The target is a RodZ domain-containing protein from Pseudomonas, possibly just one domain of it.

Target sequence: ARTGARPPGGSDHPPRAGRRRPRGAGAERLDGEGQGVVKVQFVADCWTQVTDANGKVLVSALKRKGDSLELAGKAPLELRLGFARGAQVSYNGQPVDVTPFVRGETARLKVGQ

Starting binder sequence: STMTWEELIDMFEEILDEIHEGKDVKEKVKEFKKEAEKFVENQDPSPEQKANRKEMIEYLEELLASS

A model of the two together, with the target as the first chain:
Amino acid sequence: ARTGARPPGGSDHPPRAGRRRPRGAGAERLDGEGQGVVKVQFVADCWTQVTDANGKVLVSALKRKGDSLELAGKAPLELRLGFARGAQVSYNGQPVDVTPFVRGETARLKVGQ
Amino acid sequence: STMTWEELIDMFEEILDEIHEGKDVKEKVKEFKKEAEKFVENQDPSPEQKANRKEMIEYLEELLASS
Repeated sequence: ARTGARPPGGSDHPPRAGRRRPRGAGAERLDGEGQGVVKVQFVADCWTQVTDANGKVLVSALKRKGDSLELAGKAPLELRLGFARGAQVSYNGQPVDVTPFVRGETARLKVGQ
Repeated sequence: STMTWEELIDMFEEILDEIHEGKDVKEKVKEFKKEAEKFVENQDPSPEQKANRKEMIEYLEELLASS
């Protein structure tokens, strides 16, 4: 069952747009002690989950080649990458080498410790 | 008994790794689908968890079909 139900163009409608994560949802100003910014550029399809220090899931979704995300949250932030070679990660503007955290093709790592 | 969400994510990641190792994961995908639907039916899932299990299942099926 397919649905073409996407929100009308207005952003003042109820926030139940159930497709991709709304832009900026994880980029709210969470400035404060222990805050950090994760950016990911996807060069291949990659299931991606980012969880903040409080256990709040900031994103959990399939990302496609060409997608990017930028999230701010309370550090340490945990990343789960379903295809690590498809994701180019930075934390607070600094590239993160995910290779040490790869098992098979997936990766699980914390940034901002 | 029903798996926790964390256990489902672990299983999903294991399946992805096995796909990349060239293993036949067809039965594991069937089991993942069964357990993910049990979780959604029995564990008061968040809206994100409901959507995510559908997306995970679709992705696994996509990967199997592209072999």

All structures here, and all verdicts on whether a mutation helps, harms or leaves binding unchanged, come from computation rather than measurement.

## Design 1

Q: What does E6D+E13L do to the starting binder, our first baseline?

A: The pair is predicted to be neutral and is not kept. In the binder's first helix, Asp6 retains the salt bridge to target Arg80 but sits near the like-charged target Glu78. Leu13 gives up salt bridges to target Arg80 and Arg108, still touches Thr106 and adds packing against Trp47, which may offset the loss.

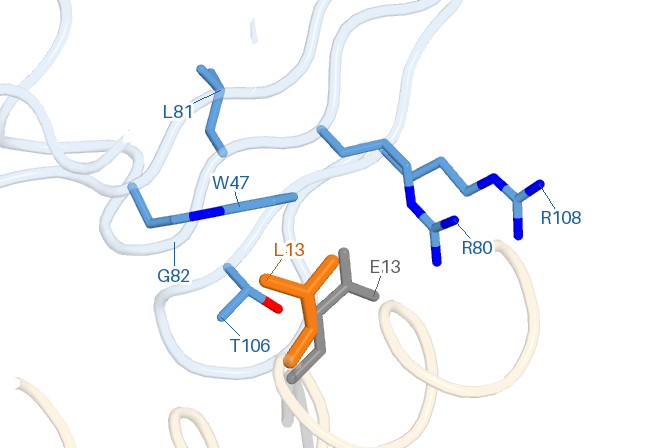
E13L near target Trp47, Arg80, Thr106 and Arg108, with the old side chain gray, the new one orange and target residues blue. These views use one predicted model apiece and draw its polar contacts as dashes; the text counts only contacts that most of the models share.

## Design 2

Q: How does L16V fare?

A: It is predicted to be strongly deleterious. The binder's Leu16 rests against target loop residues Gly82 and Thr106; with valine, no reliable binding arrangement emerges. The shorter, beta-branched side chain may fall short of that surface and suit the helix less well.

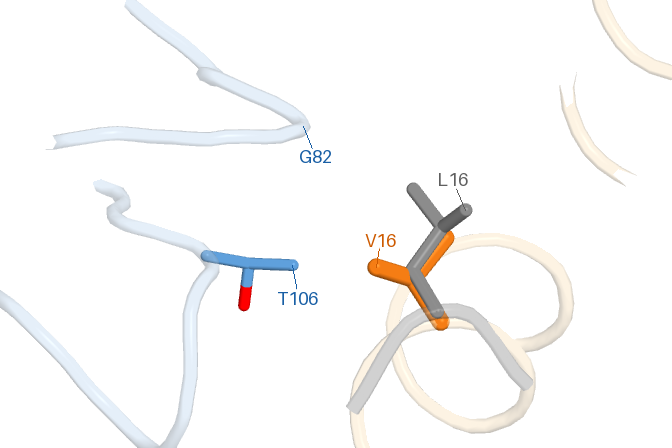
L16V beside target Gly82 and Thr106.

## Design 3

Q: What comes of H20R+N52E?

A: The prediction is deleterious. The binder's Arg20 keeps histidine's packing on target Phe83 and Glu105 and adds a hydrogen bond to the Gly82 backbone. In the third helix, Glu52 still touches target Trp47 and Ser60 but loses asparagine's bond to the Ser60 backbone. Binder Asp17 also loses its hydrogen bonds to target Thr106. Either mutation could be responsible.

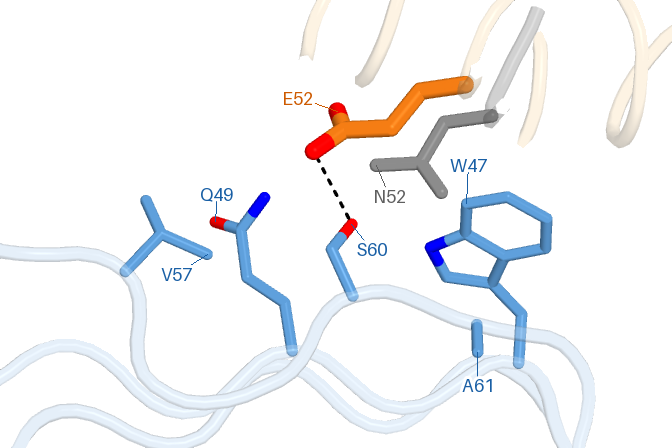
N52E near target Trp47, Gln49 and Ser60.

## Design 4

Q: And H20R alone?

A: This is predicted to be neutral, so the baseline stays. Binder Arg20 again bonds to the target's Gly82 backbone while Asp17 lets go of Thr106, perhaps an even trade. The previous setback therefore seems to require N52E, alone or in combination.

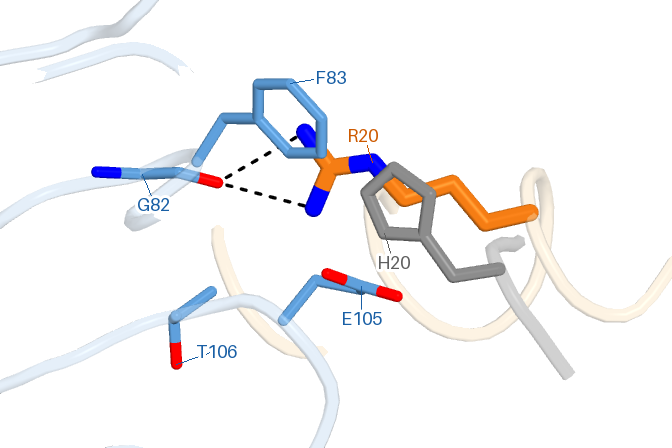
H20R among target Gly82, Phe83, Glu105 and Thr106.

## Design 5

Q: What happens with F12Y+E62K?

A: A strongly deleterious effect is predicted, with no dependable pose. In the baseline, binder Phe12 packs against target Trp47, and binder Glu62 pairs with target Arg64 despite the nearby Asp45. Lysine might repel Arg64, but this design cannot separate the two mutations.

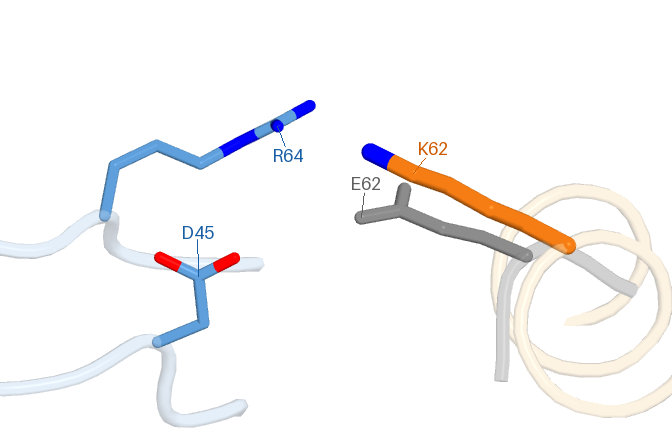
E62K beside target Asp45 and Arg64.

## Design 6

Q: What is the effect of L16N?

A: It is predicted to be deleterious. The binder docks differently, with Asn16 hydrogen bonding to target Ser60 instead of lying against Gly82 and Thr106. Together with the valine result, this suggests that the original site favors leucine's reach and nonpolar shape.

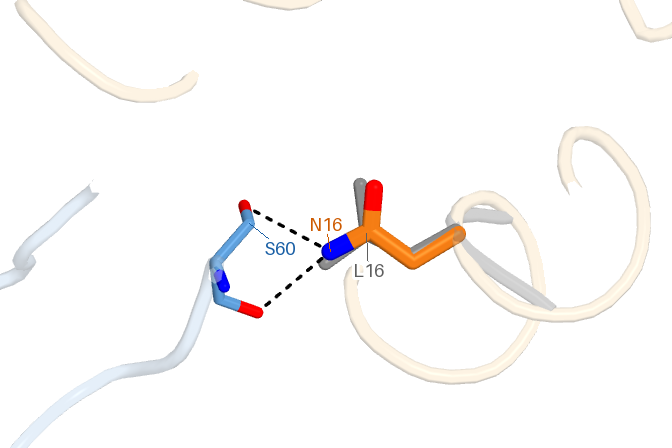
L16N and target Ser60, with the old binder laid onto the new pose.

## Design 7

Q: What does F12Y do by itself?

A: The predicted effect is neutral, and the mutation is not adopted. Binder Tyr12 packs against target Trp47 as phenylalanine does, so either ring appears to serve. That makes E62K the likelier cause of the loss in design 5.

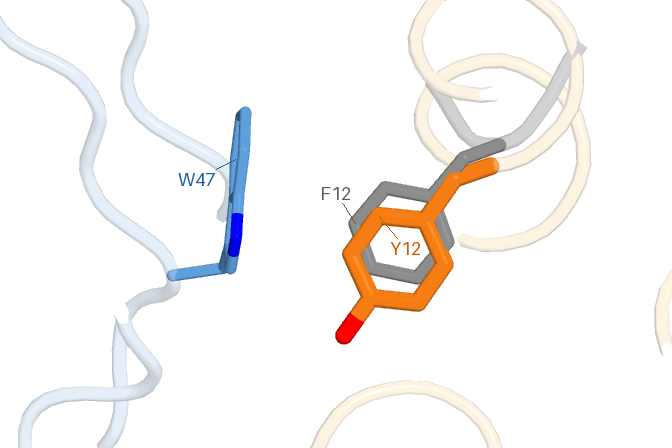
F12Y beside target Trp47.

## Design 8

Q: How does E13R turn out?

A: Reversing this charge is predicted to be deleterious. Binder Glu13 pairs with target Arg80 and Arg108, whereas Arg13 only grazes target Leu62 in a different pose. Repulsion from the two target arginines is a plausible cause.

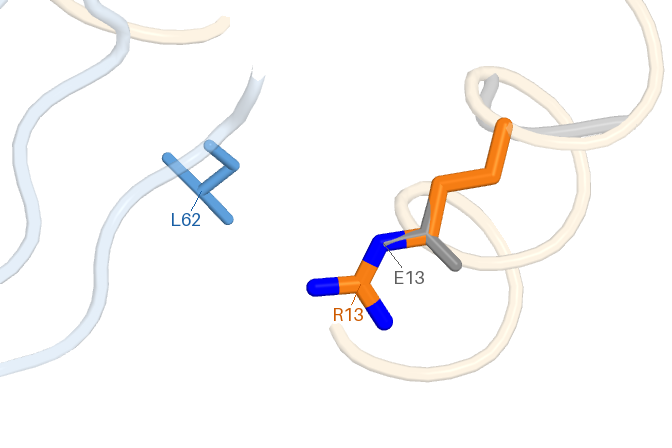
E13R and target Leu62, with the old binder laid onto the new pose.

## Design 9

Q: What follows from I9Y+N52Y?

A: The pair is predicted to be strongly beneficial and becomes the baseline. Binder Tyr9 keeps isoleucine's packing against target Arg80 and also reaches Gln49. Binder Tyr52 rests on target Ser60, giving up asparagine's hydrogen bonds there and its contact with Trp47. Wider coverage of the target's strands by Tyr9 may explain the gain, though neither mutation is tested alone.

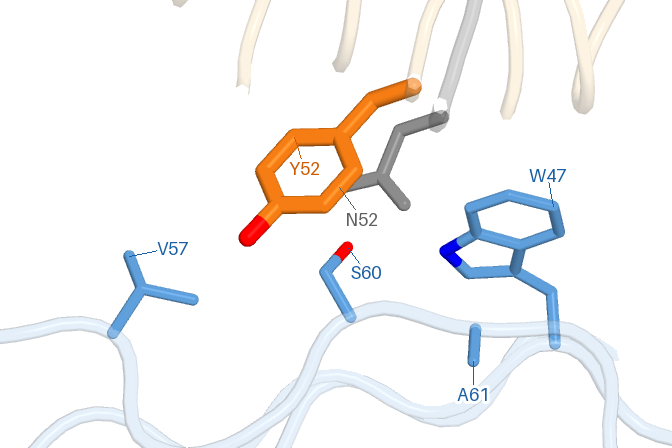
N52Y near target Trp47, Val57 and Ser60.

## Design 10

Q: What does E13P+Y52I do to this baseline?

A: It is predicted to be strongly deleterious, yielding no trustworthy pose. Proline removes the charge that binder Glu13 offers target Arg80 and Arg108, and probably distorts the first helix. Any effect of replacing the ring that rests on target Ser60 with isoleucine cannot be separated out.

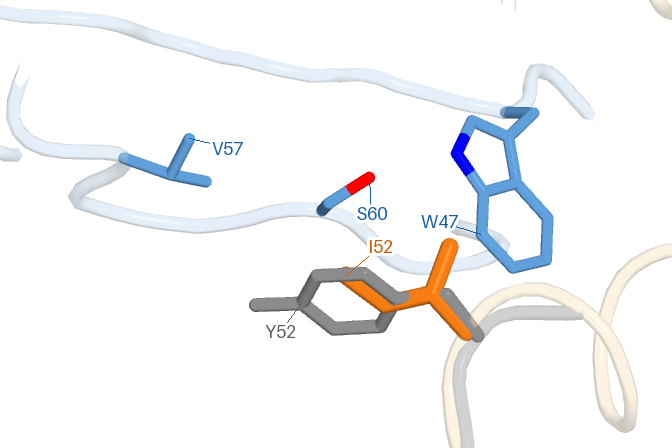
Y52I near target Trp47, Val57 and Ser60, with the variant laid onto the earlier design's pose.

## Design 11

Q: What about Y52E?

A: The mutation is predicted to be beneficial and joins Tyr9 in the new baseline. Where tyrosine only leans on target Ser60, binder Glu52 hydrogen bonds to it and packs against Trp47, which likely accounts for the gain. Glu52 also appears in the less favorable design 3, so its value may depend on the surrounding residues.

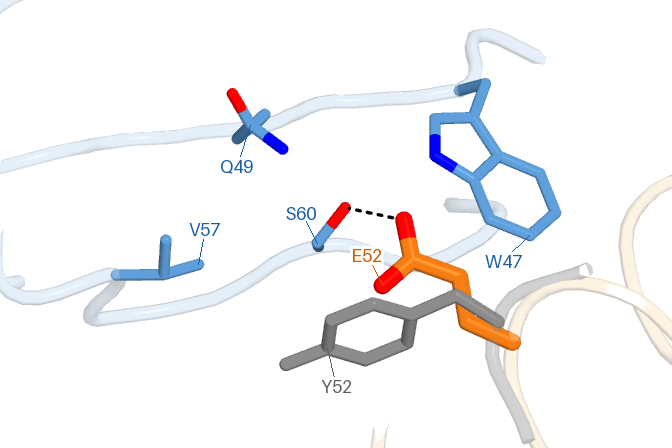
Y52E near target Trp47, Gln49 and Ser60.

## Design 12

Q: How does E62P fare?

A: The prediction is strongly deleterious. The binder's salt bridge to target Arg64 disappears, and Pro62 makes no lasting contact. Binder Asp10 and Glu13 also lose target Arg80, and Glu52 loses Trp47. Proline may disturb the third helix, and with it the seating of the whole binder.

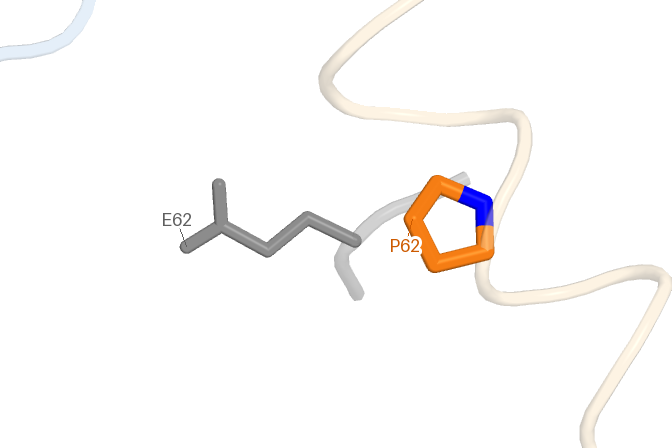
E62P, with the old binder laid onto the new pose and no target residue close enough to draw.

## Design 13

Q: What does E13Q change?

A: It is predicted to be deleterious. Binder Gln13 only brushes the target, replacing salt bridges to Arg80 and Arg108, and binder Asp10 loses Arg108 too. Glutamine has glutamate's size without its charge, and apparently lacks the compensating packing seen with leucine in design 1.

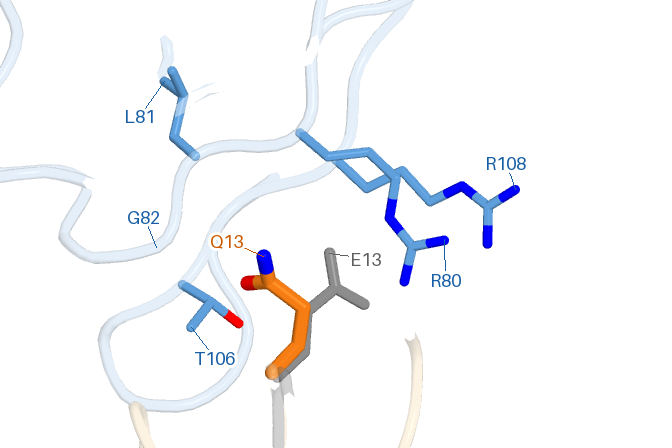
E13Q near target Arg80, Gly82, Thr106 and Arg108.

## Design 14

Q: What results from E6Y+D10Q?

A: Together they are predicted to be strongly deleterious. Binder Glu6 and Asp10 both pair with target Arg80, and Asp10 with Arg108 as well. Tyr6 now just skims Arg80, Gln10 holds no stable contact, and the binder shifts, taking Tyr9 off Arg80. Removing two acids from this positive patch is the probable cause, with each one's share unknown.

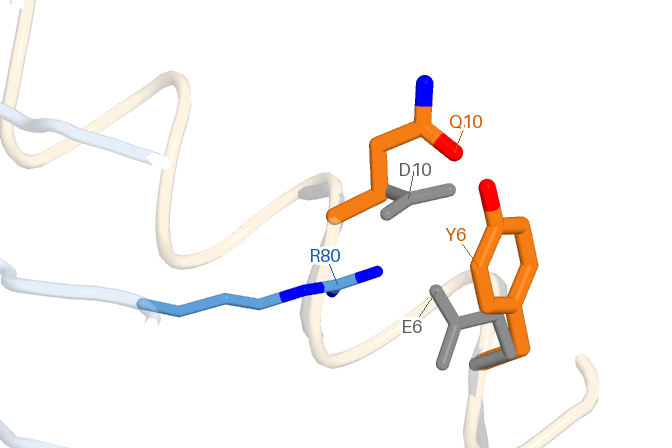
E6Y+D10Q and target Arg80, with the old binder laid onto the new pose.

## Design 15

Q: And Y9Q+E52D?

A: A strongly deleterious outcome is predicted. The baseline's Tyr9 packs against target Trp47, Gln49 and Arg80, while Gln9 hardly reaches the last two, and binder Asp10 loses its salt bridge to Arg80. Binder Asp52 preserves glutamate's contacts with target Trp47 and Ser60, so suspicion falls on the missing ring.

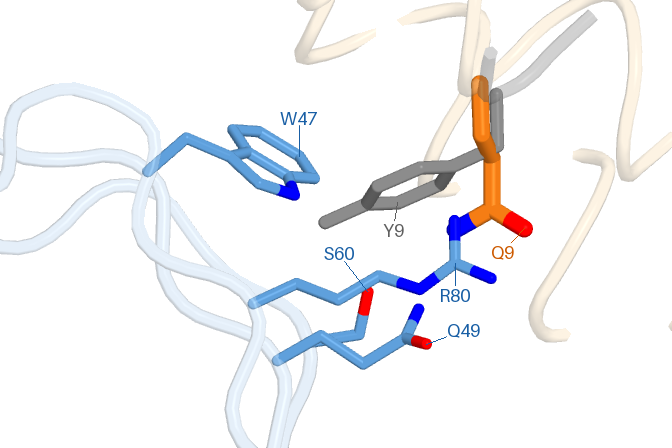
Y9Q near target Trp47, Gln49 and Arg80.

## Design 16

Q: What is the effect of E13D+H20W?

A: The combination is predicted to be strongly deleterious. Binder Asp13 keeps the charge but forms neither salt bridge to target Arg80 and Arg108, perhaps because it is too short. Binder Trp20 packs on target Phe83 and Glu105 like histidine, though a cost from its bulk cannot be excluded.

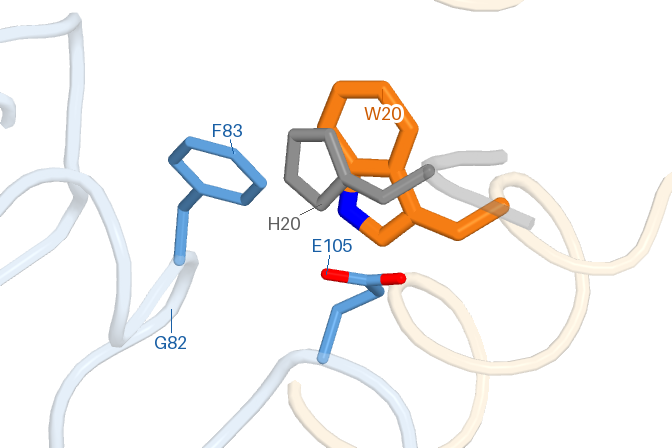
H20W beside target Gly82, Phe83 and Glu105.

## Design 17

Q: How does E21Q+E52D compare?

A: It is predicted to be neutral, leaving the baseline in place. Binder residue 21 only grazes target Gly104 and Glu105 either way, and Asp52 again maintains the contacts with target Trp47 and Ser60. This supports Y9Q as the main problem in design 15.

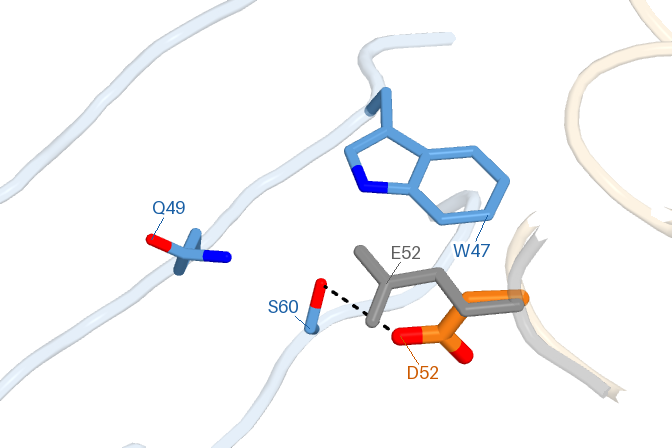
E52D near target Trp47, Gln49 and Ser60.

## Design 18

Q: What does Y9H do?

A: Histidine here is predicted to be deleterious. Binder His9 still packs against target Gln49 and Arg80 but no longer against Trp47. The smaller ring seems unable to span all three as tyrosine does.

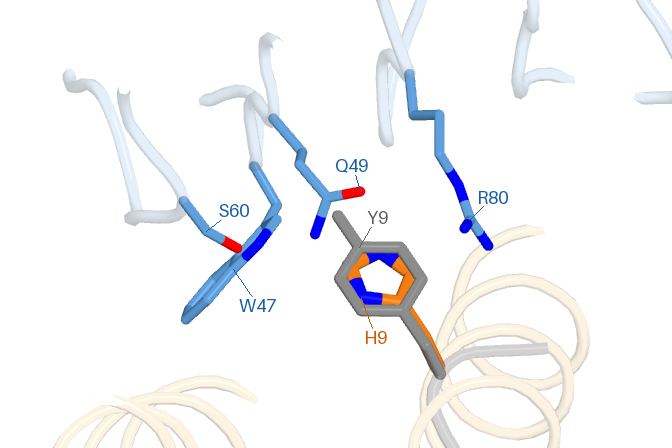
Y9H near target Trp47, Gln49 and Arg80.

## The best design and what the target favors

Design 11 is the best overall. It differs from the start by I9Y+N52E and is predicted to bind far better, with a confidently modelled interface.

Final binder sequence: STMTWEELYDMFEEILDEIHEGKDVKEKVKEFKKEAEKFVENQDPSPEQKAERKEMIEYLEELLASS

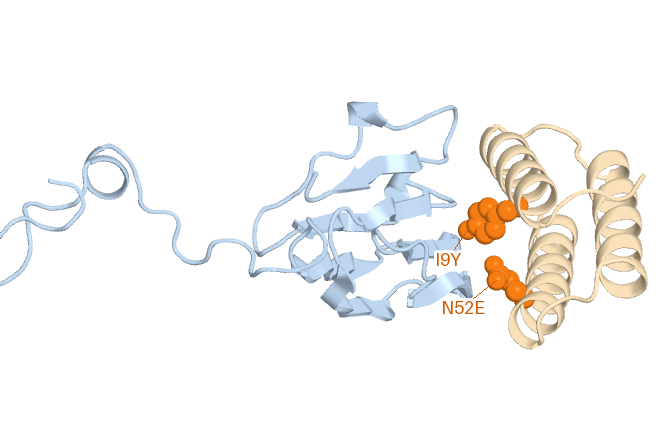
The final complex, with the target pale blue, the binder pale orange and side chains that differ from the start as orange spheres.

The predictions favor a first helix that presents acids at binder positions 6, 10 and 13 to the target's Arg80 and Arg108. At 13, glutamate's charge and length both appear useful, although leucine is tolerated alongside Asp6. Binder position 9 favors tyrosine, whose broad ring spans target Trp47, Gln49 and Arg80, while position 12 accepts phenylalanine or tyrosine against Trp47.

Along the target's loops, the predictions favor binder Leu16 against Gly82, and histidine or arginine at 20 against Phe83 and Glu105. Binder Asp17 hydrogen bonds to target Glu105 and Thr106, but is never varied.

In the third helix, with Tyr9 present, glutamate or aspartate at 52 suits target Ser60 and Trp47, and Glu62 pairs with target Arg64. The untested binder residues Glu55 and Met56 also pack against target Trp47, and Tyr59 against target Leu62.

The predictions argue against proline in these helices, positive charges facing the target's arginines, stripping the acids from binder positions 6 and 10 together, and smaller side chains in place of Tyr9 or Leu16.